# Shaping a nanobody against a Klebsiella HutD/Ves family protein

A tryptophan in a loop marks this site on the target, a HutD/Ves family protein from Klebsiella. Beside it, strands present a largely nonpolar surface to a 122-residue nanobody. Every structure here is modelled, and every effect on binding is computed rather than measured.

Target sequence: DAPFLWRASIATLQADGPFSPFPGVDRVITLLAGRPLRLRGEEIDHPLALWQPWAFPGEWELSSVGIVEPGLDFNVMTQRGR

Starting nanobody: QWQLVESGGGLVQAGGSLRLSCTASGFTFSLDAMGWYRQTAGNEREWVAAILRDGSTYYADSVKGRFTISRDNAKNTVYLQMNSLKPEDTAVYYCAAFHIGNGNPLDFTIYWGQGTPVTVSS

Computed backbone of the complex, before any changes:
């Protein structure tokens, strides 16, 4: 049931801005379009390259930084546990 | 062996319409999403539209309202209806398919077609 539930979504990245946190969720983000950017938080500064998946806990409070043209990301969220 | 085969490209006058098709075959797994990219000489591929397994659709701002992506699941075919075409839409259009292997989101793979040229004359 819940341990195998995961959802995929696509989001446009128009400008630098915060990501909403999702408690209880593990996330994988993959940049599908646009120039490389950074995902930045309190102790996090991760370069996100085109077509390179990156996994992070949904509780993290991250922002996208360095968006100079519109981009597209592919998000996979897996409910943690169970 | 897997294939993504595009068709429907060609020459069309500005203001005209074209419908692109992309048929997926030979995959031993279900594809999680499909979409369209386009490329002009000397530039990086530009995303155009995508459709997820659940039917949700997404468009680049430059084509929103003019292009419609759709899917026929029985035929494993994705369509891109391109209306009100402009010379700026001239490009080679590539079909893309996305797969997440073995339930592991880090096992993300993109599959590309060979492309179908579209020329929009003024």
């Amino acid at each position: 049931d819940a341990p195998f539930l995961w959802r995929a979504s696509i989001a446009t990245l128009q400008a630098d801005g915060p990501f909403s946190p999702f408690p209880g969720v593990d996330r994988v983000i993959t940049l599908l379009a646009g120039r490389p950017l950074r995902l930045r938080g309190e102790e996090i500064d991760h370069p996100l390259a085109l077509w390179q998946p990156w996994a992070f806990p949904g509780e993290w409070e991250l922002s996208s930084v360095g968006i100079v043209e519109p981009g597209l990301d592919f998000n996979v969220m897996t409910q943690r546990g169970r | 062996q897997w294939q993504l085969v595009e068709s429907g490209g060609g020459l069309v006058q500005a203001g005209g319409s074209l419908r692109l098709s992309c048929t997926a075959s030979g995959f031993t797994f279900s594809l999680d999403a499909m979409g369209w990219y386009r490329q002009t000489a000397g530039n990086e591929r530009e995303w155009v539209a995508a459709i997820l397994r659940d039917g949700s659709t997404y468009y680049a701002d430059s084509v929103k309202g003019r292009f419609t992506i759709s899917r026929d699941n029985a035929k494993n075919t994705v369509y891109l209806q391109m209306n009100s075409l402009k010379p700026e839409d001239t490009a080679v259009y590539y079909c893309a398919a996305f797969h997440i292997g073995n339930g592991n989101p880090l096992d993300f793979t993109i599959y590309w077609g060979q492309g179908t040229p579209v020329t929009v004359s003024s």

Numbering is sequential along each chain, with no antibody scheme. Initially, the binder's I110 and W112 rest on that tryptophan, target W51. CDR2 meets target I10, CDR3 spreads over the strands, and framework Y37 hydrogen-bonds to the backbone of target L32. Each candidate alters the template, meaning the best nanobody so far, and is judged against it.

## F98L/I100V/F108L

Would swapping in F98L/I100V/F108L be an upgrade for binding? Yes, a predicted upgrade, and this becomes the template.

All three CDR3 side chains shrink but stay nonpolar, and the pose shifts. Position 98 moves from target L32 to W51 and F74, while 108 leaves target T30, L32 and F74 for V28 and V76. Position 100 keeps target W6 and V76 but loses F74, and binder Y37 gains packing against target W51. Less bulk may let the nanobody settle better, though no single change can be credited.

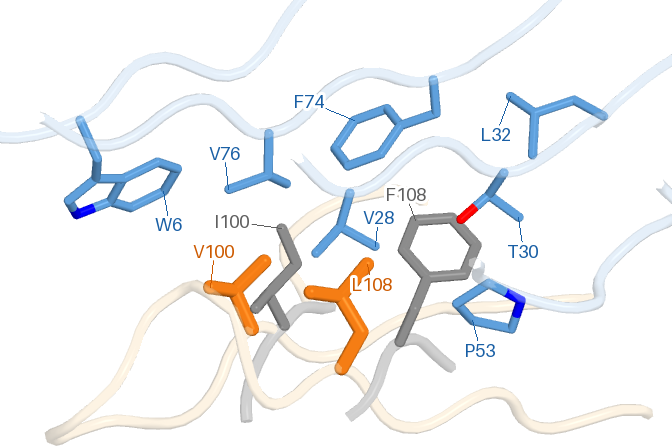
F108L and I100V near target W6, V28, F74 and V76, with old side chains gray, new ones orange and target residues blue. Dashes in these pictures mark polar contacts in a single prediction; the discussion ignores those that don't recur across predictions.

## L52G/Y58W

Would you keep L52G/Y58W or drop it? Keep it as the next template; predicted binding improves.

In CDR2, L52 lay against target I10 and F74, whereas glycine only grazes I10. Tryptophan at 58 retains the tyrosine's contact with target I10 and adds L72. Its broader ring plausibly covers these aliphatic side chains better, although the glycine may also contribute.

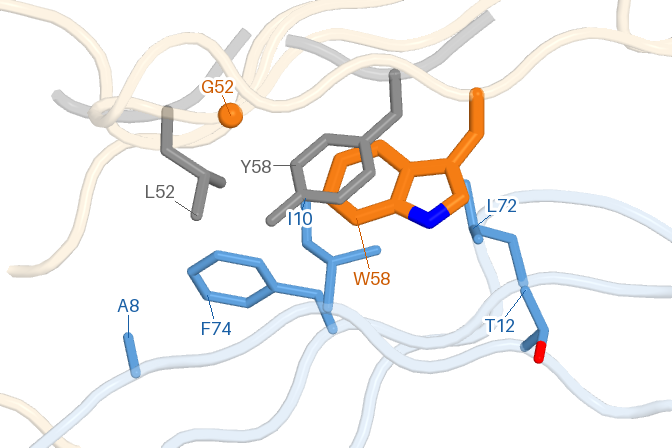
Y58W and L52G beside target I10, L72 and F74.

## G52S/L98I/P105T

What does G52S/L98I/P105T do to affinity? Predicted affinity falls sharply, so the template stays.

In the template, G52 sits by target I10, binder L98 meets target T30, W51 and F74, and binder P105 meets target W6 and T78. The candidate has no reliable placement, so its contacts are unknown. Replacing both a flexible glycine and a rigid proline could disturb the loops' shapes.

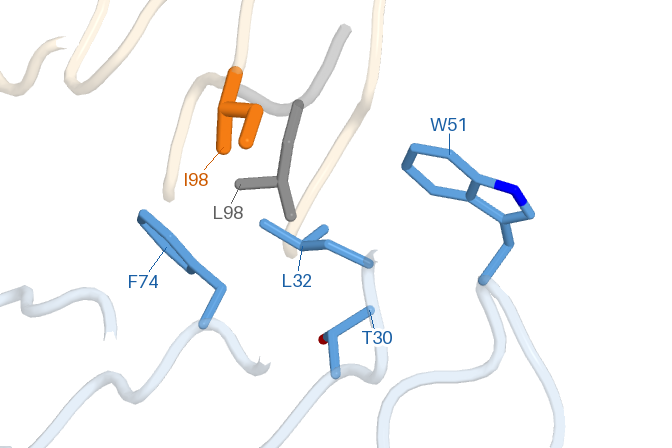
L98I with target T30, L32, W51 and F74.

## W58K/V100K

Does W58K/V100K bind more tightly than the template? No, it is predicted to bind far less tightly and is discarded.

Binder W58 covered target I10 and L72, and binder V100 touched target W6 and F74. With two lysines, no convincing complex emerges. Burying charges against these nonpolar patches is probably costly.

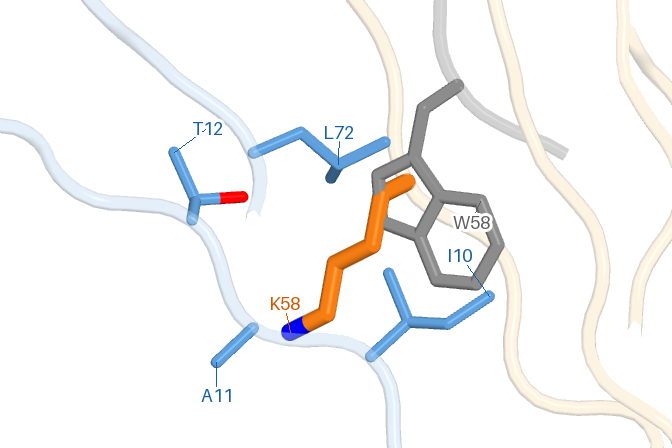
W58K alongside target I10, T12 and L72.

## V100I/P105I

How should V100I/P105I affect complex formation? It is predicted to be disfavoured, and neither change is kept.

Isoleucine at 100 adds target V76 to W6 and F74. Position 105 leaves target W6 and T78 for D26, R27, V28 and V76, while binder L106 loses target D26, V28 and T78. The new I105 appears to displace its neighbour, so one residue's gains can come at another's expense.

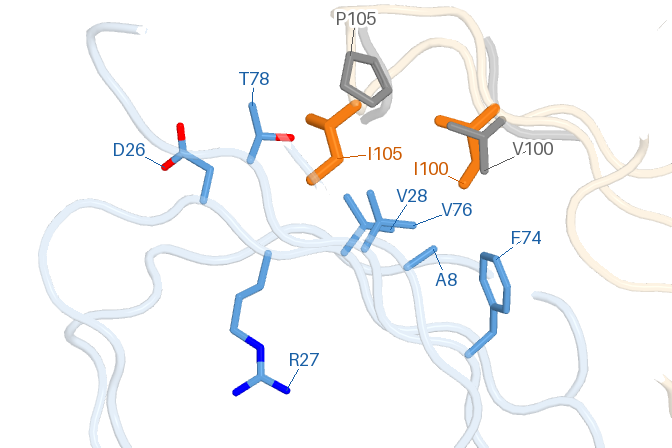
P105I and V100I near target D26, R27, V28, F74 and V76.

## L106I

Suppose someone swaps in L106I alone: is that an upgrade? No, it is a large predicted downgrade, so leucine stays.

This CDR3 leucine lies against target D26, V28 and T78, but the isoleucine version cannot be placed with confidence. The two residues match in size and are similarly hydrophobic, which points to shape. Branching next to the backbone may spoil the fit or the loop's conformation.

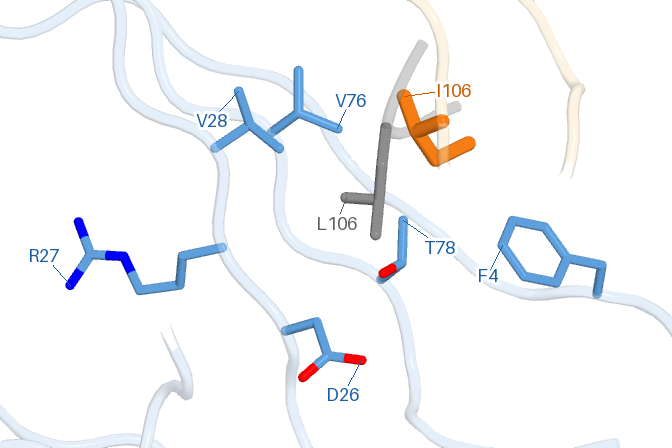
L106I among target D26, R27, V28, V76 and T78.

## A97I/L98P/I110Q

Is A97I/L98P/I110Q one to keep or to drop? Drop it; modelled binding suffers badly.

All three CDR3 positions bordered target W51: A97 only faintly, L98 while also touching target T30 and F74, and I110 while also touching target P53. No dependable pose remains. Proline may distort the backbone, and glutamine puts a polar group where nonpolar packing was, but their effects cannot be separated.

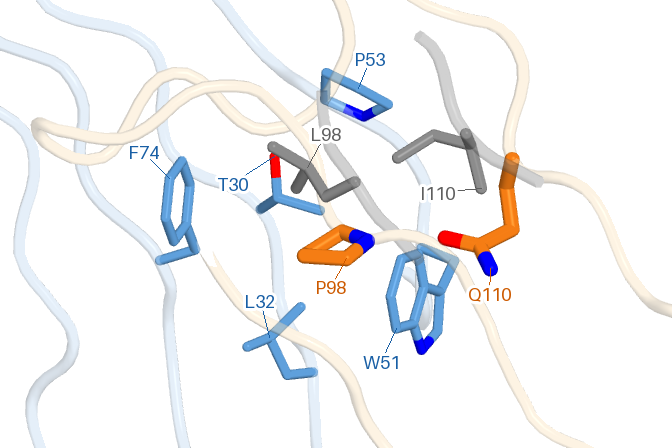
L98P and I110Q laid onto the earlier design's pose, near target T30, W51, P53 and F74.

## L98V

What is the effect of L98V on affinity? The prediction shows no discernible effect, and the template keeps leucine.

The shorter valine loses target T30 but still reaches W51 and F74. That threonine contact therefore seems dispensable for this CDR3 position.

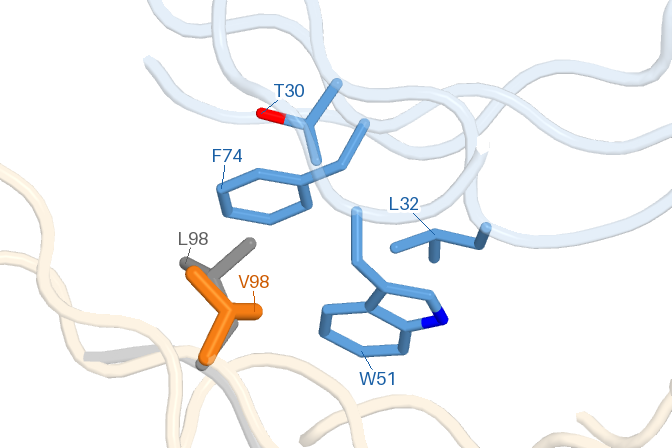
L98V beside target T30, W51 and F74.

## A96M

Does the A96M candidate hold the target more tightly than the template does? Yes, it is predicted to, and it takes over as template.

At the base of CDR3, alanine touched target W51, whereas methionine merely brushes target L32. Binder V100 gains target V76, but binder L98 loses target T30 and binder L108 loses target V28 and V76. These contacts do not explain the improvement.

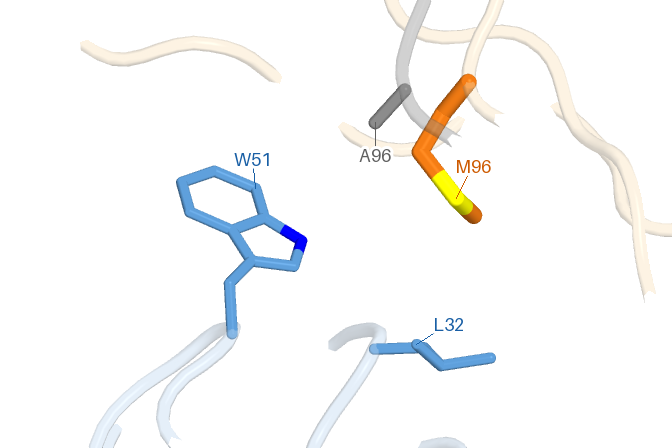
A96M with target L32 and W51.

## D32P/A50K/P105L

What would you expect D32P/A50K/P105L to do to complex formation? It is predicted to be strongly disfavoured, so the template stands.

In the template, D32 of CDR1 rests on target F74, A50 of CDR2 skims target L72, and P105 of CDR3 meets target W6. The candidate finds no trustworthy binding position. A charge beside the target's leucine could be responsible, as could adding a proline to one loop or removing one from another.

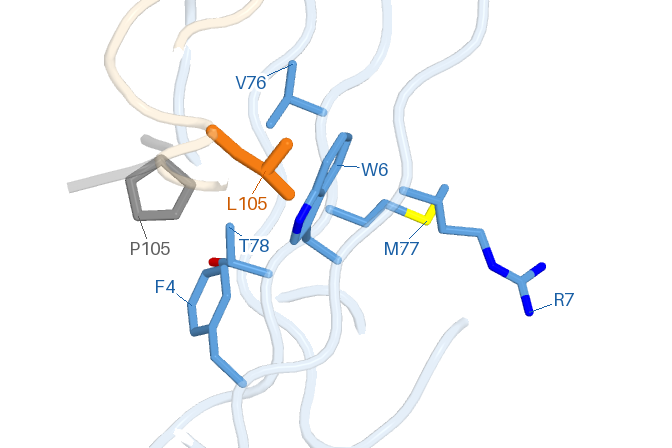
P105L near target W6, V76 and T78.

## L31P

If L31P goes in, is binding upgraded? No, the prediction is more of a wash, and the change is not carried forward.

Neither leucine nor proline makes lasting contact with the target from this CDR1 position, which may be why the swap matters so little.

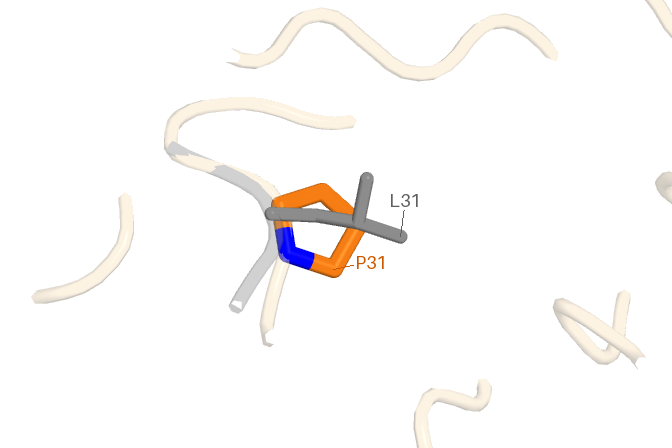
L31P, with no target residue close enough to draw.

## H99A/G103R

Should H99A/G103R be kept or dropped? Keep it; computed binding improves, making this the template.

Neither CDR3 position holds a steady target contact before or after. Nearby, binder L106 gains target R27 and V76 and binder L108 regains target V28, while binder V100 loses target V76. The pair may work indirectly, adjusting the loop so that its leucines sit better.

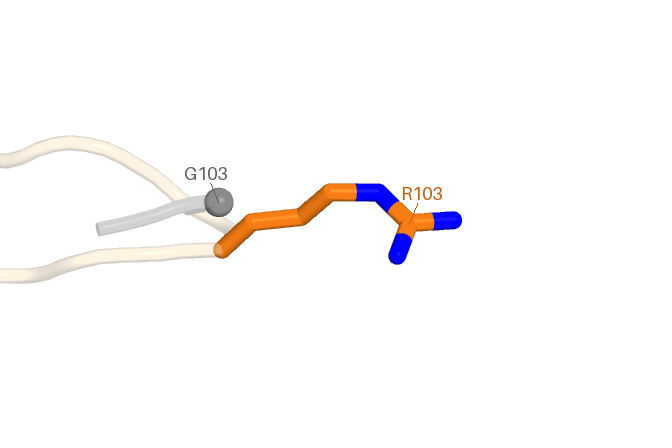
G103R, with no target residue within drawing range.

## G52L/L108Q

How does affinity respond to G52L/L108Q? Computed affinity decreases greatly, and the candidate is set aside.

Leucine at 52 reaches target S9, I10 and F74, where glycine hardly met I10. Glutamine at 108 keeps target F74 and hydrogen-bonds to T30, but gives up V28, P53 and V76. Binder L106 also loses target R27 and V76. The hydrogen bond seems a poor trade for that packing, though added bulk at 52 may share the blame.

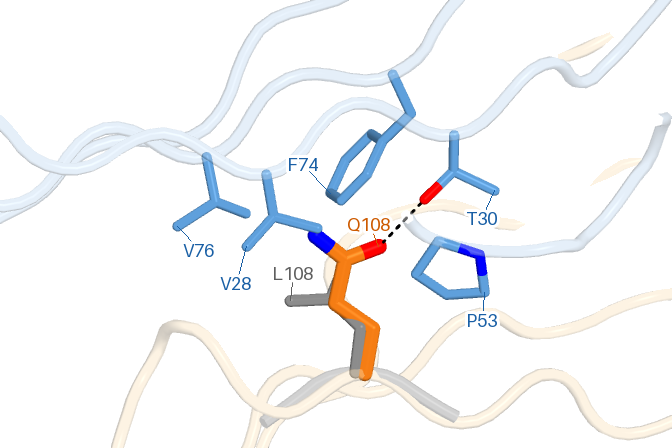
L108Q among target V28, T30, P53, F74 and V76.

## A33V/L98I/L108Y

Is A33V/L98I/L108Y a tighter binder than the template? No, it is predicted to bind about as tightly, so the template is unchanged.

All three positions keep target F74. Binder V33 adds target I10, and binder I98 adds target L32. Tyrosine at 108 preserves the leucine's packing and hydrogen-bonds to target T30, while binder N102 gains a hydrogen bond to target W6. The additions bring no clear benefit, perhaps because polar groups must shed water before pairing.

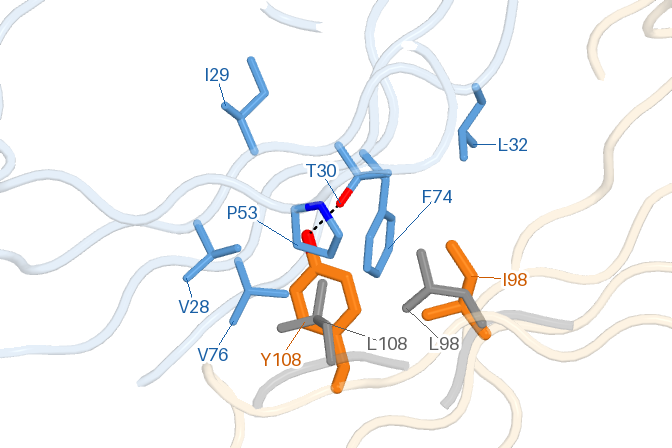
L108Y and L98I near target V28, T30, L32, P53 and F74.

## W58F/M96K/L106Y

What is the outlook for complex formation with W58F/M96K/L106Y? It is predicted to be heavily disfavoured, and none of the changes is adopted.

Binder W58 covered target I10 and L72, binder M96 grazed target L32, and binder L106 nestled among target D26, R27, V28, V76 and T78. The new arrangement is too uncertain to read. A smaller ring at 58, a charge at 96 or a bulky ring at 106 could each upset the fit.

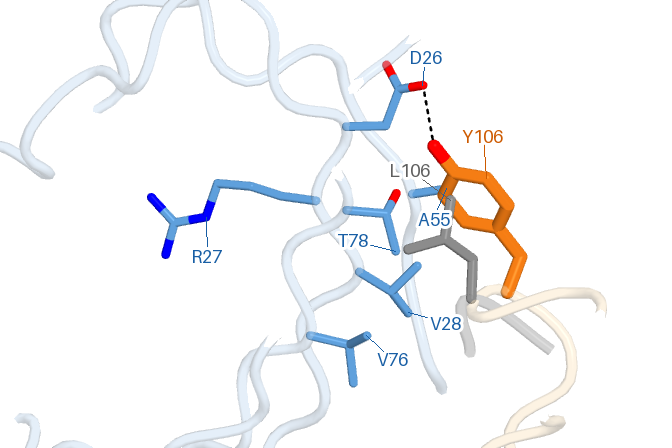
L106Y beside target D26, R27, V28, V76 and T78.

## D32E/L108G

Would introducing D32E/L108G upgrade binding? No, it is a steep predicted downgrade and is not kept.

Glutamate at 32 retains target F74 and extends to A8. Glycine at 108 gives up all the leucine's packing against target V28, P53, F74 and V76. Binder L98 gains target L32, while binder A33 loses target F74. An unfilled space at 108 is the likelier cause, although that change is not tested alone.

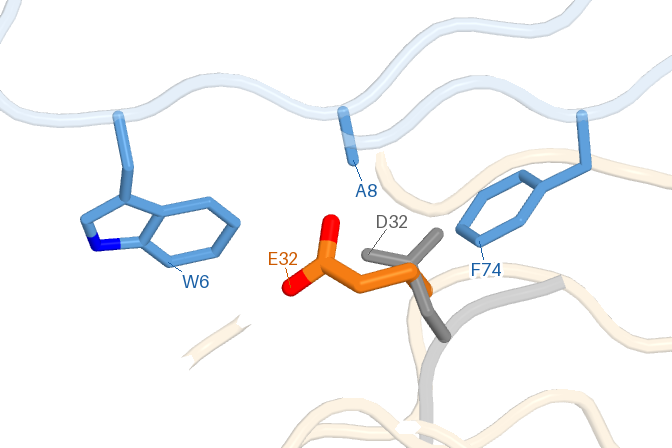
D32E with target W6, A8 and F74.

## What this target wants from a binder

The best design overall is the H99A/G103R candidate, which carries L52G/Y58W/A96M/F98L/H99A/I100V/G103R/F108L relative to the start. It is predicted to bind far better than the starting nanobody, and its interface is modelled with confidence.

Final nanobody: QWQLVESGGGLVQAGGSLRLSCTASGFTFSLDAMGWYRQTAGNEREWVAAIGRDGSTWYADSVKGRFTISRDNAKNTVYLQMNSLKPEDTAVYYCMALAVGNRNPLDLTIYWGQGTPVTVSS

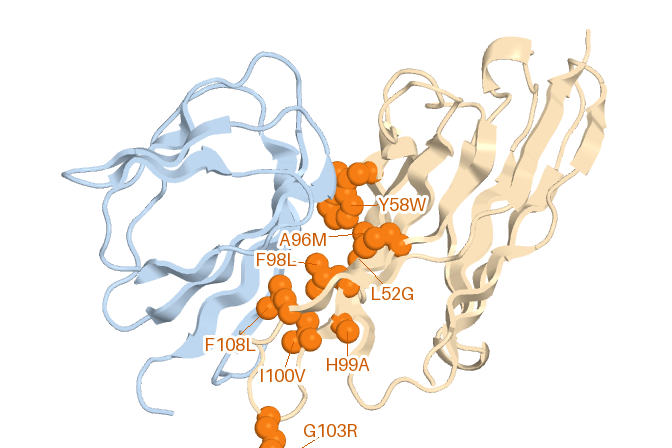
The whole final complex, with the target pale blue, the binder pale orange and side chains that differ from the start as orange spheres.

The predictions favour well-fitted nonpolar side chains across the target's strands. In CDR3, that means leucine at 106 by target V28, V76 and T78, where even isoleucine fares badly. Position 108 suits a side chain that covers target V28, P53, F74 and V76: leucine does, and tyrosine is tolerated in combination. Modest aliphatic residues at 98 and 100 meet target F74, and proline at 105 meets target W6.

Binder aromatics complete the interface, with W58 (introduced alongside G52) over target I10 and L72, W47 on target A33 and L72, and Y37 and W112 joining I110 around target W51. The predictions also favour binder M96 and the A99/R103 pair, despite little direct contact.

They weigh against candidates that put lysine beside the nonpolar patches, replace the binder's P105 or L106, or strip packing from position 108, though most of that evidence comes from combined changes. Preserving the existing nonpolar fit appears to matter more than adding contacts or hydrogen bonds.